Nanobody design against an SprT-like domain-containing protein

The target was an SprT-like domain-containing protein from Candidatus Falkowbacteria.

Target sequence: MPQINTQQIESHEIIVQNICNYACRILKYPNLKIKIMRRREAVKRGRGYIMGHTKIGGNIITLDIYTARLRKPKKISSILSVLAHEIAHHQKPPYRQWYLGRWIVRQHFPRFYKQVTKNLEKMKDNEMIGKYFK

Starting nanobody, numbered sequentially along the chain: EVQLVESGGGLVQPGGSLRLSCAASGRTSSLIAMGWFRQAPGQEREFVALISLLIDRADYSDSAKGRFTISRDNAKNTVYLQMNSLKPEDTGVYFCAALGPGSTGFNYWGQGTQVTVSS

Predicted structure:
Amino acid sequence: MPQINTQQIESHEIIVQNICNYACRILKYPNLKIKIMRRREAVKRGRGYIMGHTKIGGNIITLDIYTARLRKPKKISSILSVLAHEIAHHQKPPYRQWYLGRWIVRQHFPRFYKQVTKNLEKMKDNEMIGKYFK
Amino acid sequence: EVQLVESGGGLVQPGGSLRLSCAASGRTSSLIAMGWFRQAPGQEREFVALISLLIDRADYSDSAKGRFTISRDNAKNTVYLQMNSLKPEDTGVYFCAALGPGSTGFNYWGQGTQVTVSS
């Protein structure tokens, strides 16, 4: 039993890669590449932490697939929810807005959140990956 | 509910080749991925290769890259592992494994087939 910890980690990463690449395909972004975030230490409570990020204009989405404190394999549904959010950044990119005498960058706005919801609905309705949300 | 049966193992000289087959039966239409693990006596079972049945993407361990090729036959629900340039270190029992929907690990396993690379 203790001797399968390496296999459990390898299996989790392999499974996440397959499921997330498929999710990108069903959302019509098959060229996005899924990169696993590597952390040396657990994320401390009370400090902000990034569960995933993406660079606009690039094709990489980086995801943290382990729990913040105990660094255990994260639920696939939680990973897919972050992925739905990160794909939405490519679908509804940030924009600049003149506001109160200065330029600001809007990254999270109503059409963005609507897109996140649409992405999640497509994932939940999919025969193969929707089961992770049940 | 899913059964996996491996075949194609045997004795081969170093530098030789073998082709393993894994036939899946039962409720195979919902499988997400199929792959191969191997285990030498006294060692942990280790990942060798995997193919996604959803997107036809293959992934390999570092030791398999460049020498092994995983492929599938959709019509027969069969996955193959072509093993070339075999080394004594590749000796072990090779297990077929499959991932079902909603699972967080490989939940279907075959009984294994022996591969022995020896002069």

None of these binders was made or tested, so every structure and binding effect described here is a prediction.

The first round paired R57H in the binder's CDR2 with S103G in CDR3, and scoring suggested poorer binding than the starting design. One substitution shortened a basic side chain and removed most of its charge, while the other made the loop more flexible. Neither design could be placed reliably on the target, so there were no contacts to explain the difference.

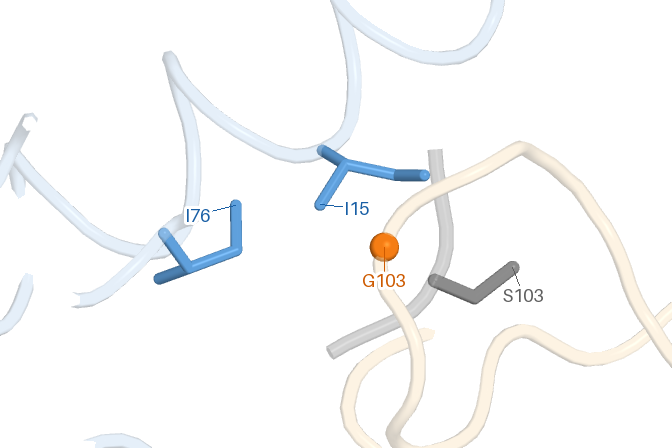
S103G near target I15 and I76, with the old binder laid onto the new pose; in the close-ups, old side chains are gray, new ones orange and target residues blue. The close-ups each come from a single predicted structure, whose polar contacts are dashed; the text counts only contacts that most of the models share.

For S30D in CDR1 together with F106H in CDR3, the predicted outcome was a loss of binding. The pair added a negative charge and made a hydrophobic ring polar. The binding position remained uncertain, and the starting design was kept.

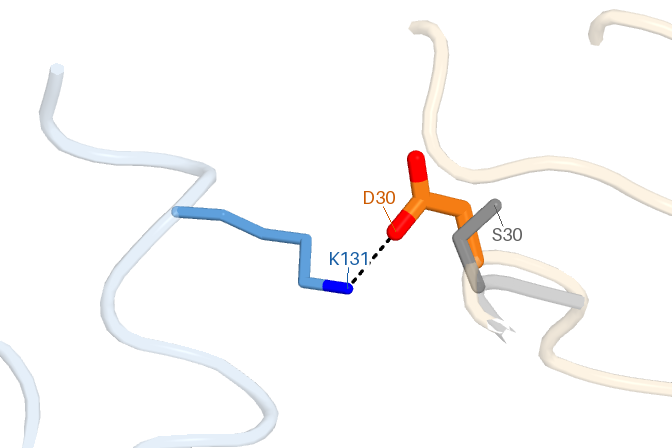
S30D near target K131, with the old binder laid onto the new pose.

What L54V did to the modelled binding was weaken it. This lone CDR2 substitution traded leucine for a shorter, beta-branched side chain. Reach may have mattered there, but without a dependable model of the complex that was only a guess.

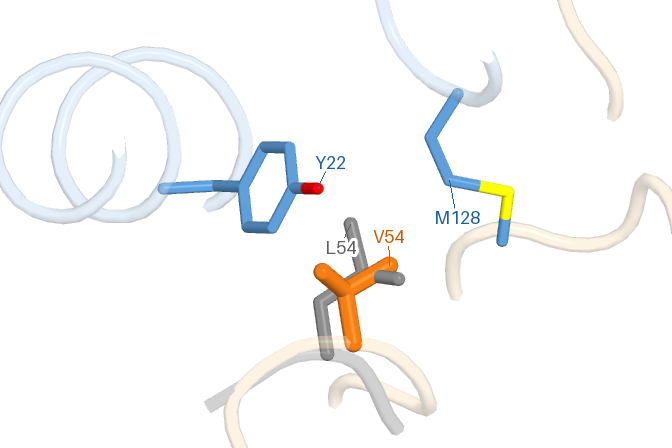
L54V with target Y22 and M128.

The variant carrying R57L and F106I seemed, by prediction, to bind less strongly than the starting design. It put aliphatic side chains in place of a CDR2 charge and a CDR3 ring. The same positions had already taken histidine without benefit, though always in paired substitutions and with no reliable contacts to interpret.

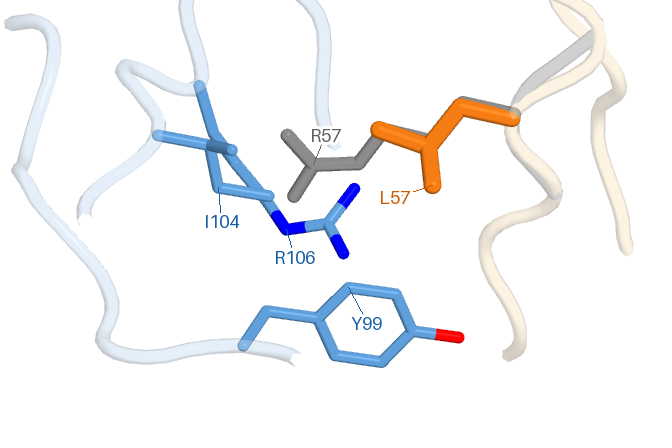
R57L with target Y99, I104 and R106, the old binder laid onto the new pose.

Combining S29Y in CDR1 with L54N in CDR2 gave what was probably a worse binder, according to the calculation. The first added a bulky aromatic ring, and the second put a polar amide where leucine had been. The nanobody still found no well-defined position on the target.

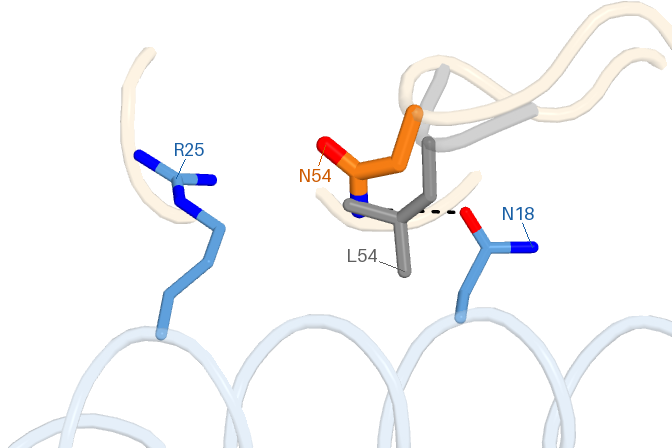
L54N with target N18 and R25, the old binder laid onto the new pose.

The variant with L54Y in CDR2 and T104V in CDR3 was scored against the starting design, and its predicted binding was judged worse. Valine kept the shape of threonine but lacked its hydroxyl, and once more the placement was too uncertain to supply a reason. Smaller, polar and larger replacements for L54 had now all appeared in losing variants, although only valine had been tried alone.

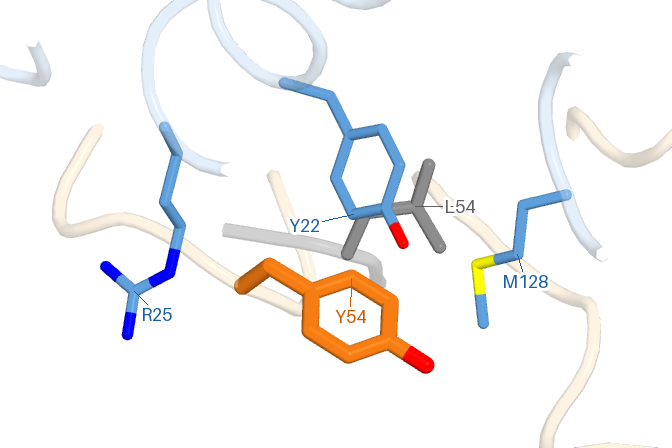
L54Y with target Y22, R25 and M128.

Scoring A33L in CDR1 with G100S in CDR3 suggested better binding, and both were carried forward. For the first time the nanobody took up a credible position on the target. Binder L33 lay against I15 and N18, which sit a turn apart on a target helix, while binder S100 only grazed target Y132. Leucine plausibly reached a hydrophobic surface that alanine was too short to cover, but this round could not divide the credit between the two substitutions.

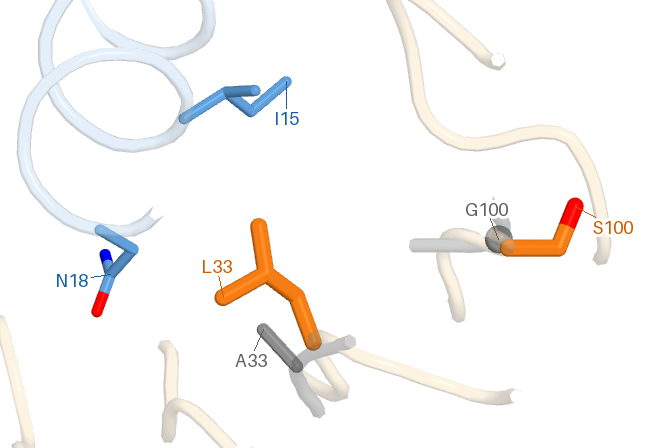
A33L and G100S with target I15 and N18.

The computed outcome of L33A with S103G was a loss of binding relative to the new best design. Before the change, binder L33 had covered target I15 and N18, and the backbone of binder S103 had hydrogen-bonded to target Y132. Afterwards the complex was no longer well defined, even with S100 still present. This fitted a need for leucine at position 33, though a glycine loosening CDR3 could also have contributed.

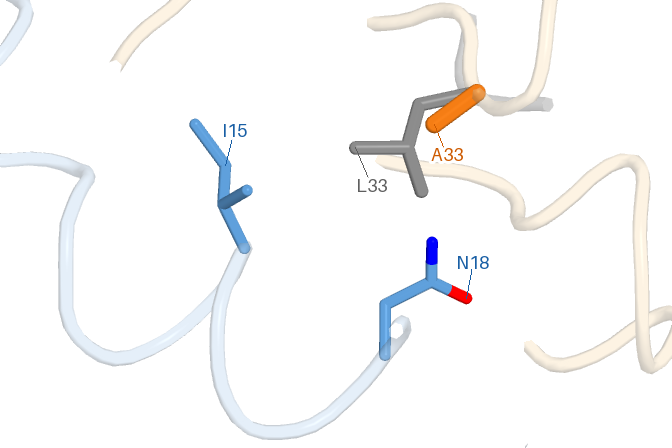
L33A with target I15 and N18.

What P101D and T104Y together did to predicted binding was weaken it sharply. Both were in CDR3, where P101 had rested against target M128 and K131, and T104 had lightly brushed target I15 and I76. The variant had no trustworthy placement. A carboxylate may have been a poor neighbour for the methionine, or the tyrosine may have been hard to accommodate, and the pair could not distinguish these explanations.

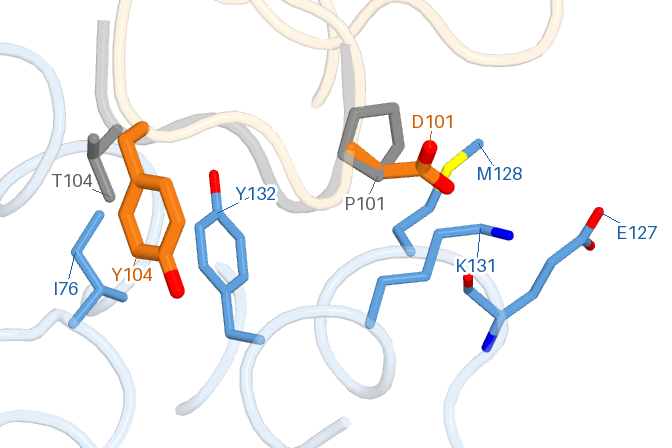
P101D and T104Y with target I76, E127, M128, K131 and Y132, the variant laid onto the earlier design's pose.

With T104D alone, the modelled nanobody appeared to bind far more strongly than the best design so far, and the substitution was kept. In place of threonine's faint contacts with target I15 and I76, the aspartate formed a hydrogen bond to the backbone of I76. A short carboxylate is a good acceptor for an exposed backbone amide, and this bond probably anchored CDR3. The effect extended to CDR2, where binder D59 gained packing against target I14 and a hydrogen bond to target N18, suggesting that the whole nanobody had seated more closely.

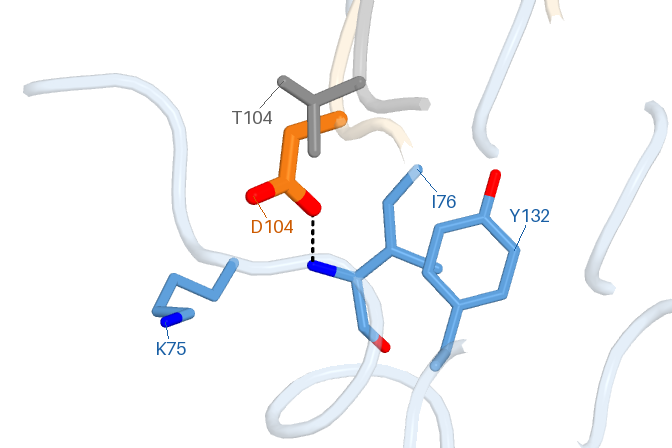
T104D with target K75, I76 and Y132.

The next round tried L33V, which came out as probably a much worse binder in the prediction. Leucine had packed against target I15 and N18, and with valine the binding position became uncertain again. Because this substitution came alone, it showed that the design depended on position 33 and that hydrophobicity by itself was not enough. Valine is one carbon shorter and branches next to the backbone, so it probably could not fill the same space on the helix.

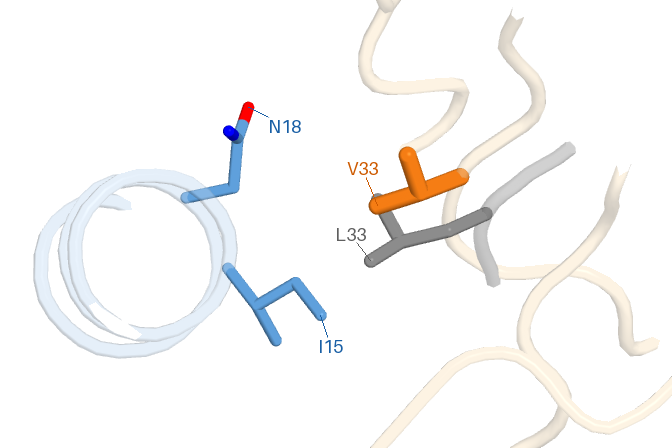
L33V with target I15 and N18.

The CDR3 variant with S103D and D104F was compared with the best design so far, and its computed binding was judged worse. Position 103 lost its backbone hydrogen bond to target Y132 and made no lasting contact. F104 gave up the bond to target I76 and leaned on target P73 and K75 instead. Binder P101 shifted from target M128 to Y132, while binder S52 and D59 lost their packing on target N18 and I14, respectively. The new aromatic contacts apparently did not make up for a loop that had lost these hydrogen bonds.

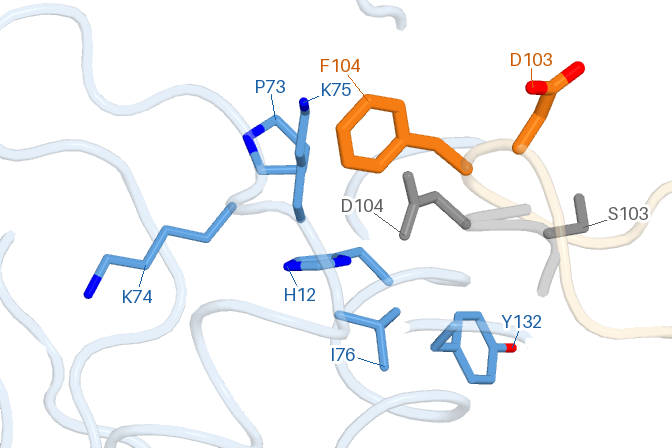
D104F and S103D with target H12, P73, K74, K75, I76 and Y132.

Scoring S103N suggested essentially unchanged binding, and serine stayed in place. Asparagine made the same hydrogen bond to target Y132 as serine had. Since that bond came from the binder's backbone, exchanging one small, neutral polar side chain for another presumably mattered little.

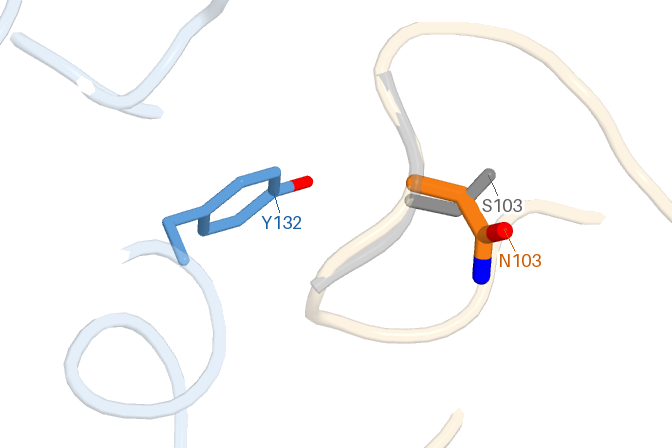
S103N with target Y132.

For I32N with L33P, both in CDR1, the expected outcome was a large loss of binding. Binder I32 had bridged target I19 and M128, beside the L33 contact with target I15 and N18, and the variant could no longer be placed with confidence. Asparagine put a polar group where a hydrophobic one had fitted, and proline both shortened the reach of position 33 and constrained the backbone. Given the L33V result, the proline alone might have accounted for the loss.

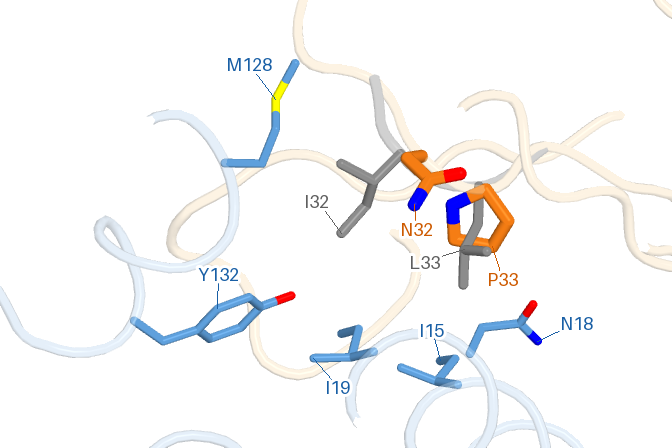
L33P and I32N with target I15, N18, I19, M128 and Y132, the variant laid onto the earlier design's pose.

What I55D in CDR2 and G102L in CDR3 did to the computed binding was weaken it. Binder I55 had packed against target Y22 and R25; the aspartate kept the Y22 contact and formed a salt bridge with R25. Binder G102 had just brushed target K131 and Y132, whereas leucine held no consistent contact.

The rest of the interface shifted as well. Binder I32 gained packing on target Y132, binder L50 on target N18, and binder F47 a backbone hydrogen bond to target E10. Meanwhile binder S52, D59 and P101 lost their packing on target N18, I14 and M128, respectively. An exposed salt bridge may have been worth little against these losses, or the loop may have needed the flexibility of glycine.

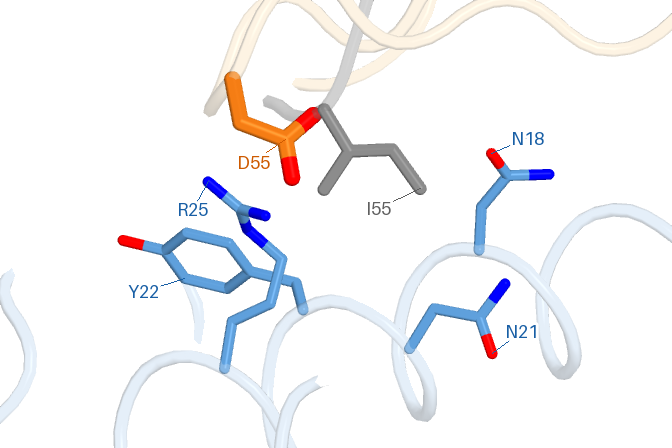
I55D with target N18, N21, Y22 and R25.

The variant with L33N and F106M was predicted to bind far less strongly than the best design so far. Binder N33 hydrogen-bonded to target N18 but lost leucine's packing there and on I15. In CDR3, F106 had packed against target S11 and I15, and methionine kept no stable contact. Binder D59 also lost its hydrogen bond to target N18. Both substitutions withdrew hydrophobic cover from target I15, which a new polar bond seemed unable to replace.

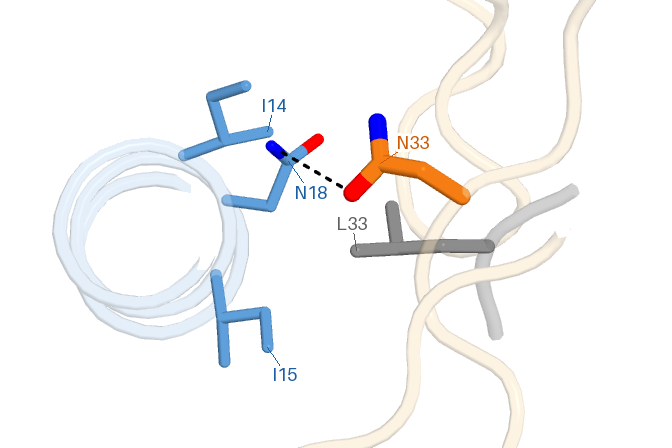
L33N with target I14, I15 and N18.

P101A with S103Y, both in CDR3, gave what was probably a better binder by prediction, and both were kept. Alanine packed against target M128 and K131 as proline had, and Y103 preserved the backbone hydrogen bond to target Y132. Binder G102 gained a backbone hydrogen bond of its own to Y132, while binder S52 lost its packing on target N18 and binder D59 lost its hydrogen bond to that residue. Removing the proline ring may have let the loop settle against Y132, but neither substitution was tried alone, and the tyrosine side chain made no new contact that would explain the gain.

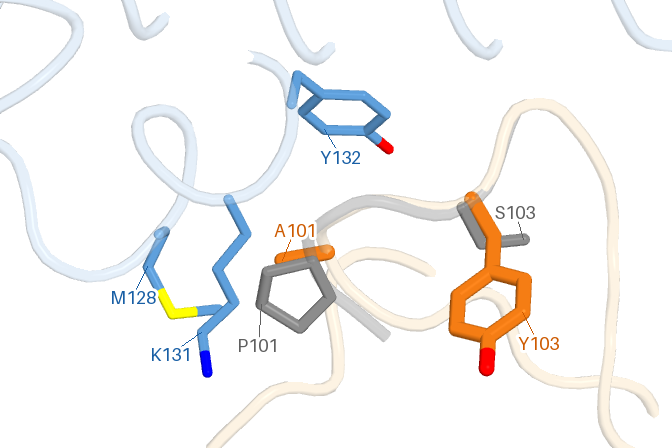
P101A and S103Y with target M128, K131 and Y132.

This was the best design overall. It carried A33L, G100S, P101A, S103Y and T104D, had a confidently modelled interface, and was predicted to bind far better than the starting nanobody.

Final sequence: EVQLVESGGGLVQPGGSLRLSCAASGRTSSLILMGWFRQAPGQEREFVALISLLIDRADYSDSAKGRFTISRDNAKNTVYLQMNSLKPEDTGVYFCAALSAGYDGFNYWGQGTQVTVSS

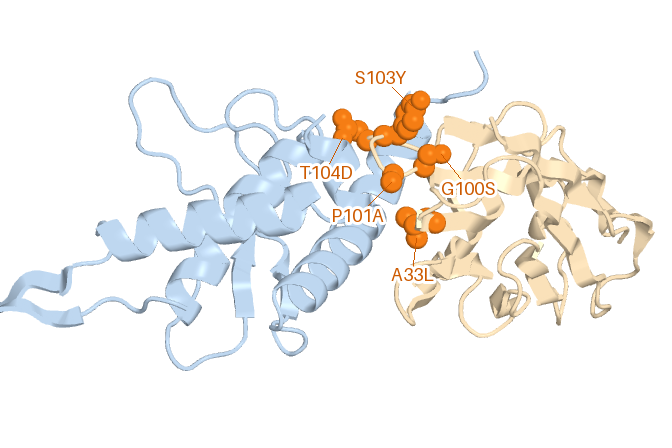
The whole final complex, with the target in pale blue, the binder in pale orange and the side chains that differ from the start as orange spheres.

Taken together, the predictions favored hydrophobic cover along the target helix running from Q7 to R25. Binder L33, L99 and F106 gathered on target I15, and binder I32 lay against target I19 and Y132. Leucine at position 33 was the best-supported requirement, since valine failed alone and alanine, proline and asparagine all appeared in losing pairs. In CDR2, L54 packed on target Y22 and M128, I55 on Y22 and R25, and R57 on Q17, while S52 hydrogen-bonded to N18. Binder F47, L50 and D59 covered target I14, the F47 backbone bonded to target E10, and framework residues F37 and W109 met target Q7. Most of these supporting positions were never varied alone.

In CDR3, the predictions favored hydrogen bonds involving the main chain. Position 104 did best with aspartate, which bonded to the backbone of target I76. The loop also suited a small nonpolar residue at 101 against target M128 and K131, glycine at 102, and a residue at 103 that preserved the backbone bond to target Y132, as serine, asparagine and tyrosine did. The changes to avoid were shortening L33 or L54 and, on the weaker evidence of paired substitutions, putting aromatic rings at 104, putting aspartate at 101 or 103, replacing F106, or trading hydrophobic packing on the helix for a hydrogen bond or salt bridge.